Substitutions in a nanobody against ribosomal silencing factor RsfS

A tryptophan on a strand of RsfS, a protein from a Spirochaetales bacterium, lies against both the CDR3 and the framework of the starting nanobody. Around it, the site extends over neighboring strands, loops and helices. Every structure and binding effect here is computed, and nothing has been measured.

Target sequence: MEDTSDKQQQTETNEALVQSLGVYLRDLKAKDVVVLDVRNQCSWSDWFVLATYNSQGHLRGIIDELDVWAVAQDVRLGRPKKKQVNEWMLIDWDNIVIHLFSEKARAYYELEKLWFNAPASVYTLSS

Starting nanobody: EVQLVESGGGLVQPGGSLRLSCAASGVTLSIILKGWFRQAPGKGREFVATHGRGRGGDRTNYADSVKGRFTISRDNAGNSVYLQMNSLRAEDTAVYYCLFFIRPEGYRYIYNAYWGQGTQVTVSS

In silico complex, binder last:
Amino acid sequence: MEDTSDKQQQTETNEALVQSLGVYLRDLKAKDVVVLDVRNQCSWSDWFVLATYNSQGHLRGIIDELDVWAVAQDVRLGRPKKKQVNEWMLIDWDNIVIHLFSEKARAYYELEKLWFNAPASVYTLSS
Amino acid sequence: EVQLVESGGGLVQPGGSLRLSCAASGVTLSIILKGWFRQAPGKGREFVATHGRGRGGDRTNYADSVKGRFTISRDNAGNSVYLQMNSLRAEDTAVYYCLFFIRPEGYRYIYNAYWGQGTQVTVSS
């Protein structure tokens, strides 16, 4: 009984959390922020959050702010030390996986096509 | 530092088979997802198959165009991924790239994409 109720509330909390994350990334000026509901399309997560950064400095700032935001949400994130690593990075919070892309990688790989049928929410400041 | 090495490509007749391999070099690696993508001439890179740790165990996914013909697998140590390709067709001709998401040293929840350099598969009579 307790486990079933906790799972239902955890699912609803995760939806609210991922929507807040979409807004948060948009407000950090990430481009093409998309939240994908992959519960029916993918076996290894519930939500993908896609976002595009425009420079290594922007990426570092996003990661730093996500760490602050995650602590405030009682969600823990490991911090990168000094290195900026590559054009496509995952942050794996188990039920939520954040995909951070450079502009080049976002356009080149067309990766949201893999989950084209997943319900999507788009968070942009200007199109 | 991390290097992915593909092998097993080549020229094969329609209906034939090939097995691709990809191995990661490194000490102990924490890998969340392994997969194969392919790029045909003049097209973008497209998904073929993934094998990853998911909730409740290992999970596989395939593109519809290869379901039933291709099988992804891994070694027990988790540093290699394989793609068995059967009943090959001309439209399977492409450069095949392996992809690993690997946790860099010093991170807890962050994984980076690493690509191999590609191996050519040509299906032609």

Numbering runs sequentially along each chain, not by an antibody scheme. Substitutions are always in the binder, and each mutant is built on the running best and compared with it.

The first mutant changes alanine 113 to isoleucine in CDR3. The alanine packs against target Trp88 and makes backbone hydrogen bonds with it and Asn86. The predicted effect is strongly negative, and no reliable binding mode emerges. A branched side chain probably cannot fit where the backbones run so close.

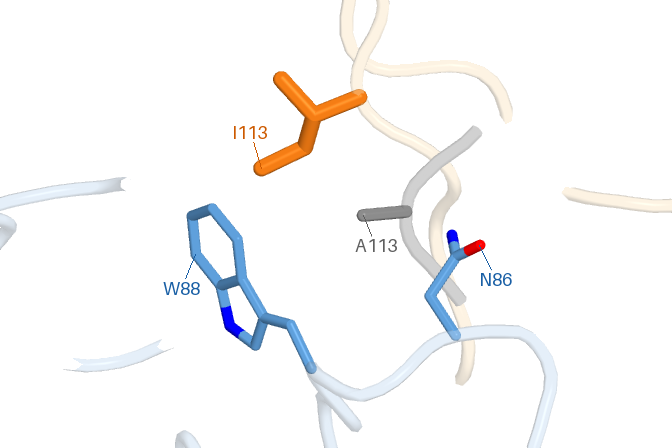
Alanine 113 to isoleucine near target Asn86 and Trp88, with the old side chain gray, the new one orange and target residues blue. These views use one predicted model apiece and draw its polar contacts as dashes; the text follows the consensus of the predictions, so the two can differ.

Next come isoleucine 32 to phenylalanine in CDR1 and asparagine 112 to aspartate in CDR3. The old residues touch target Asp92 and Asn86, respectively. The pair is expected to enhance affinity and becomes the running best. Phe32 additionally reaches target Trp44 and Leu90, while Asp112 gains a hydrogen bond to Asn86. Broader hydrophobic packing, the new bond or both could be responsible.

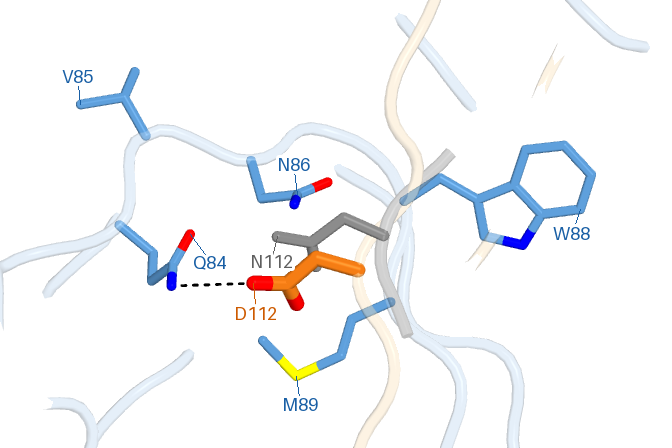
Asparagine 112 to aspartate near target Gln84, Asn86 and Trp88.

Tyrosine 111 to isoleucine alters a CDR3 residue that pairs its backbone with target Leu90 and rests against Asp92. A large predicted loss follows, with no dependable placement of the binder. Isoleucine may sit poorly in a space that suits a flat ring.

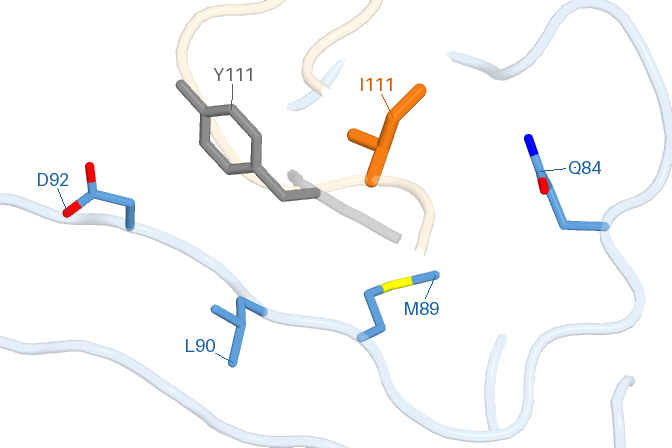
Tyrosine 111 to isoleucine, overlaid on the earlier pose near target Leu90 and Asp92.

Another mutant combines tyrosine 111 to isoleucine with glutamate 105 to tyrosine, in CDR3 where the glutamate forms a salt bridge with target Lys81. It is far inferior by the score, and its pose is uncertain. Ile111 alone already does this, so the cost of removing the salt bridge is unknown.

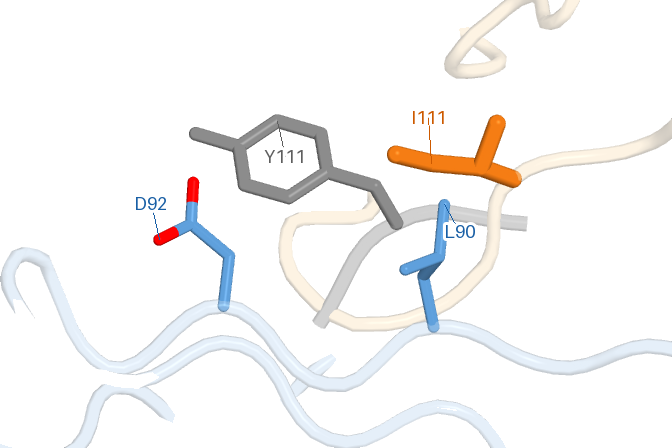
Tyrosine 111 to isoleucine beside target Leu90 and Asp92.

Arginine 108 to tryptophan is tried with tyrosine 111 to arginine. In CDR3, Arg108 lies against target Arg76 and shares a backbone hydrogen bond with Leu77. The combination is expected to reduce affinity sharply and yields no trustworthy complex. Arginine at 111 might seem a match for target Asp92, but this pair offers no support for that idea.

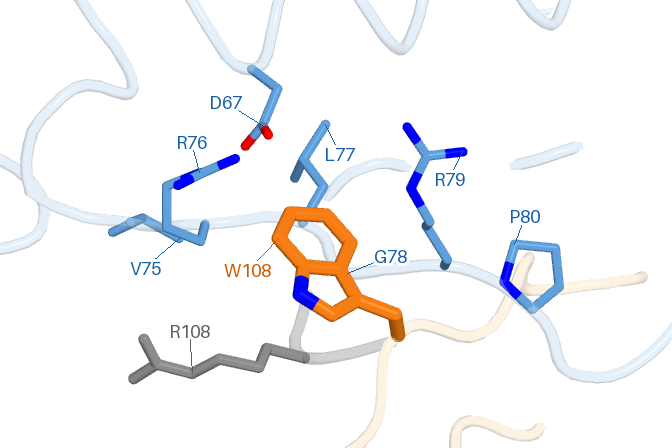
Arginine 108 to tryptophan, overlaid on the earlier pose near target Arg76 and Leu77.

Tyrosine 111 to isoleucine now accompanies aspartate 112 to histidine, replacing the residue that hydrogen-bonds to target Asn86. This is expected to hurt badly, and the binder finds no convincing position. Histidine does not rescue Ile111, and its own effect stays hidden.

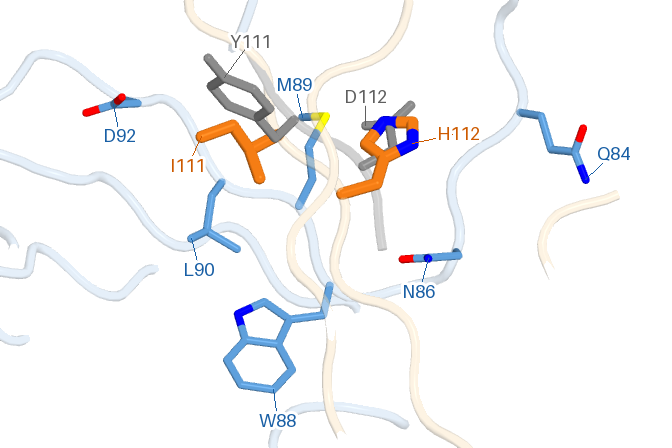
Aspartate 112 to histidine and tyrosine 111 to isoleucine near target Asn86, Leu90 and Asp92.

Phenylalanine 101 to serine changes a CDR3 ring that covers target Trp88 and Leu90. The predicted loss is large, leaving no well-defined pose. A small polar side chain presumably leaves this hydrophobic patch unfilled.

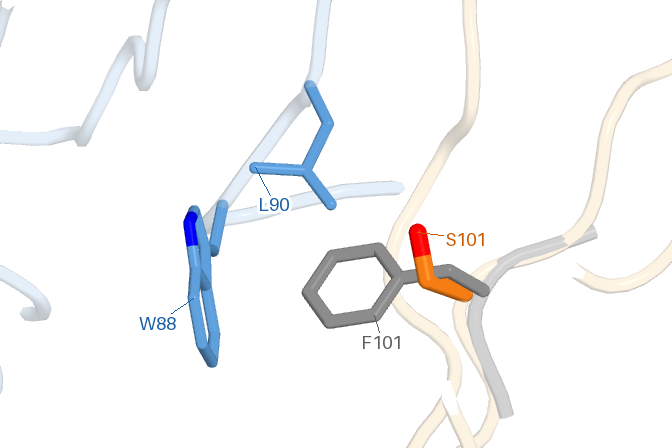
Phenylalanine 101 to serine beside target Trp88 and Leu90.

Tyrosine 107 to phenylalanine removes a hydroxyl from the CDR3 residue lying along target Gly78, Arg79 and Pro80. The mutant is inferior by the score. Phe107 keeps only Pro80, while binder Glu105 and Trp115 lose packing against target Lys81 and Trp88. The hydroxyl may help seat the loop, though it has no hydrogen bond to the target at this stage.

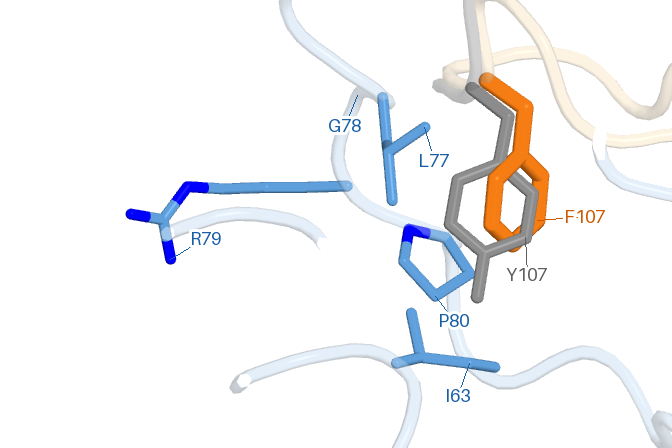
Tyrosine 107 to phenylalanine along target Gly78, Arg79 and Pro80.

Leucine 33 to phenylalanine in CDR1 is paired with glycine 54 to arginine in CDR2. The leucine packs against target Trp44, which the glycine only grazes. The result is a predicted gain, and both are carried forward. Phe33 keeps the Trp44 contact. Arg54 lies against Trp44, hydrogen-bonds to the target backbone there and at Asp94, and forms salt bridges with Asp92 and Asp94. Charge pairing is a plausible reason, although the substitutions are not separated.

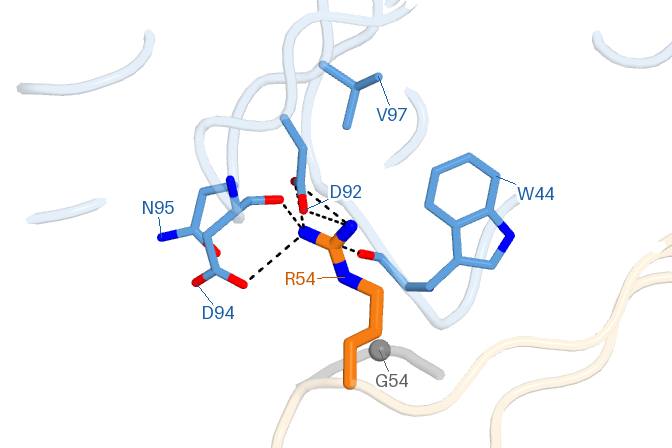
Glycine 54 to arginine among target Trp44, Asp92 and Asp94.

Glycine 52 to isoleucine adds a side chain at a CDR2 position with no consistent target contact. It is expected to help and joins the running best. Ile52 packs against target Trp44, and binder Arg59 gains a hydrogen bond to the backbone of target Ser43. Covering more of the tryptophan apparently outweighs a few lost contacts, including a salt bridge from binder Arg55 to target Asp46.

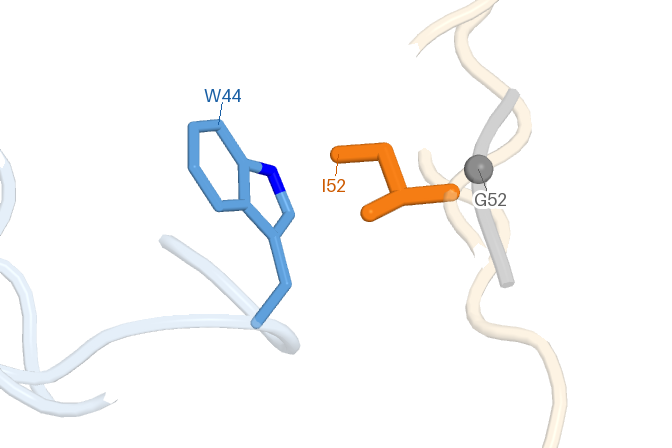
Glycine 52 to isoleucine beside target Trp44.

Arginine 54 to histidine and arginine 59 to leucine both fall in CDR2. Arg54 bridges target Asp92 and Asp94, while Arg59 touches Ser43 and Trp44. The predicted effect is strongly negative. His54 hydrogen-bonds to Asp92 but makes neither salt bridge, and Leu59 keeps the packing without the bond to Ser43. Packing alone seems a poor replacement for these polar interactions.

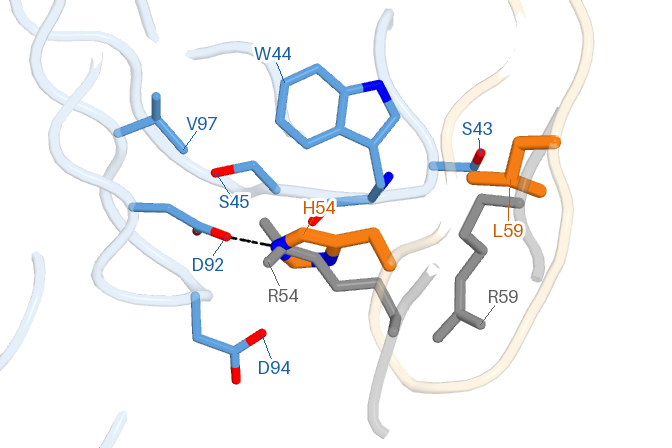
Arginine 54 to histidine and arginine 59 to leucine near target Ser43, Trp44, Asp92 and Asp94.

Tyrosine 107 to phenylalanine returns with tyrosine 109 to arginine, also in CDR3. Tyr107 now hydrogen-bonds to target Arg60, and binder Tyr109 packs against target Val75, Arg76, Leu77 and Trp93. Predicted affinity is essentially unchanged, so the running best stays. Phe107 loses the Arg60 bond. Arg109 keeps its backbone pairing with target Asp92 and trades most of the packing for a salt bridge with Asp94. That bridge and new framework hydrogen bonds may offset the losses.

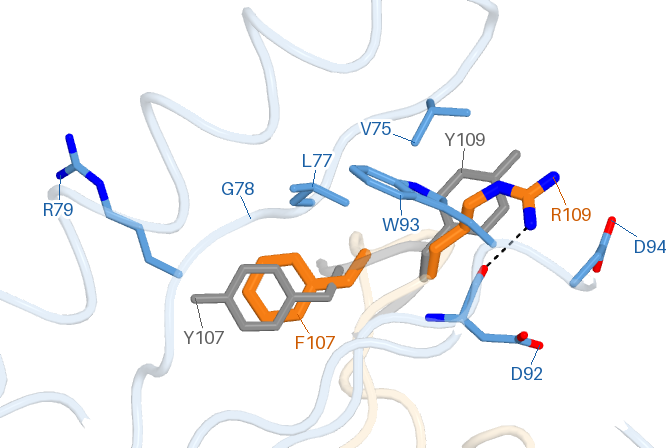
Tyrosine 109 to arginine and tyrosine 107 to phenylalanine near target Val75, Gly78, Trp93 and Asp94.

Arginine 54 to phenylalanine and tyrosine 109 to glycine replace the partner of the two target aspartates and the ring against target Leu77 and Trp93. The mutant is expected to reduce affinity greatly and has no credible pose. Lost charge, lost packing or a more flexible CDR3 could each contribute.

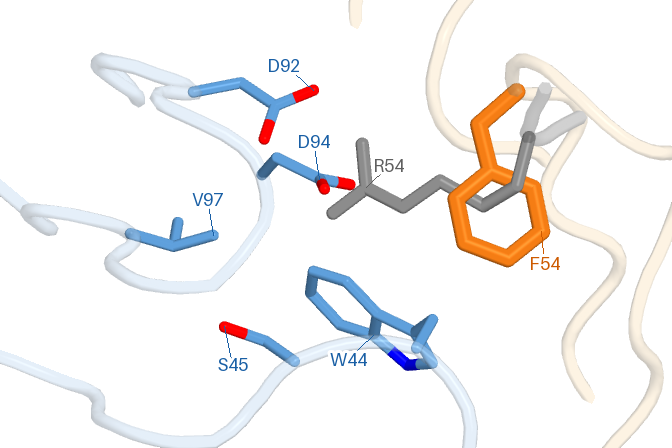
Arginine 54 to phenylalanine, overlaid on the earlier pose near target Trp44, Asp92 and Asp94.

Phenylalanine 33 to tyrosine is combined with tyrosine 111 to glutamine. Phe33 now only brushes target Trp44, and Tyr111 still meets Leu90 and Asp92. A large predicted loss results, without a reliable complex. Earlier mutants make position 111 the likelier cause, but the added hydroxyl at 33 cannot be cleared.

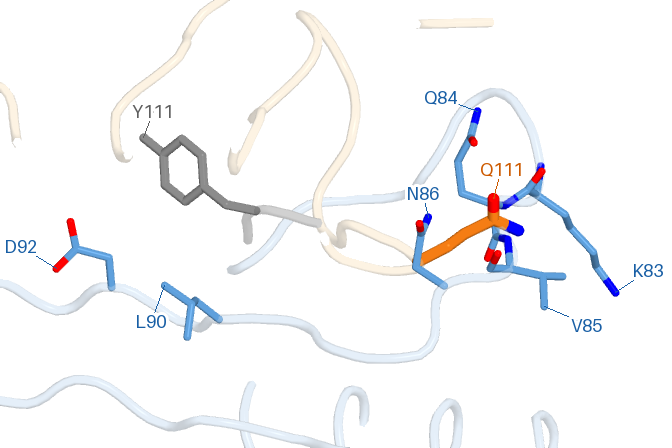
Tyrosine 111 to glutamine, overlaid on the earlier pose near target Leu90 and Asp92.

Arginine 54 to lysine keeps a positive charge facing target Asp92 and Asp94. The substitution is expected to hurt. Lys54 retains both salt bridges and the Trp44 contacts but loses the hydrogen bond to the Asp94 backbone. Arginine's broad guanidinium group probably satisfies more acceptors at once than lysine's amine can.

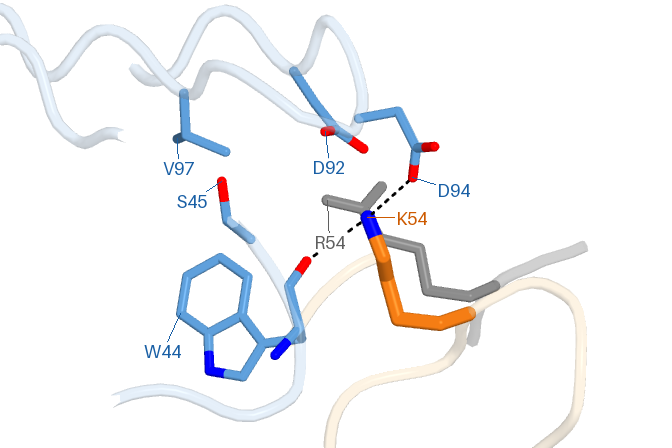
Arginine 54 to lysine among target Trp44, Asp92 and Asp94.

Arginine 108 to leucine and tyrosine 111 to alanine change residues whose backbones pair with target Leu77 and Leu90, the tyrosine also touching Asp92. The predicted effect is negative, though milder than for the other mutants at 111. Both backbone bonds survive and the framework gains hydrogen bonds, but the Asp92 packing goes, as do contacts from binder Phe32 and Phe47. Alanine may leave a gap yet disturb the backbone less than larger replacements, although Leu108 could also matter.

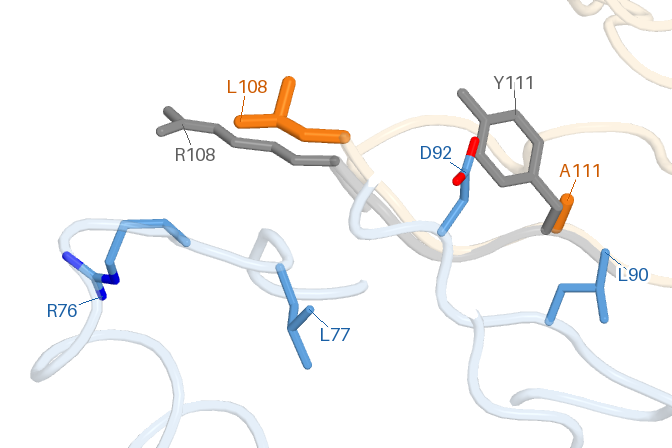
Arginine 108 to leucine and tyrosine 111 to alanine near target Leu77, Leu90 and Asp92.

The best design overall carries Phe32, Phe33, Ile52, Arg54 and Asp112. It is far superior to the start by the score, and its modelled interface is moderately confident.

Final nanobody: EVQLVESGGGLVQPGGSLRLSCAASGVTLSIFFKGWFRQAPGKGREFVATHIRRRGGDRTNYADSVKGRFTISRDNAGNSVYLQMNSLRAEDTAVYYCLFFIRPEGYRYIYDAYWGQGTQVTVSS

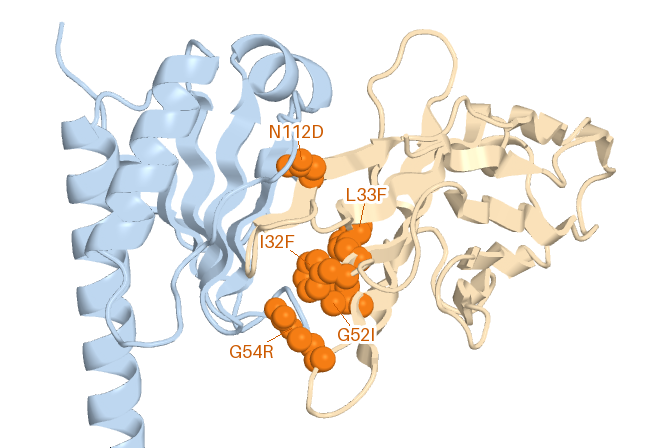
The final complex, with the target pale blue, the binder pale orange and the side chains that differ from the start as orange spheres.

The predictions favor a CDR3 that pairs its backbone with target Trp88, Leu90 and Asp92. In the binder, that calls for a small residue at 113, tyrosine at 111 and an aromatic ring at 101 over the hydrophobic patch. Target Trp44 appears to reward hydrophobic cover from Ile52, and possibly Phe32, while the neighboring aspartates suit arginine at 54 better than lysine. Asp112 belongs to a favorable pair but is untested alone. Tyrosine remains the preferred choice at 107, and position 109 accepts tyrosine or, alongside Phe107, arginine. The predictions argue against branched bulk at 113, a small polar residue at 101, any tested replacement of Tyr111, and combinations that remove the positive charge at 54.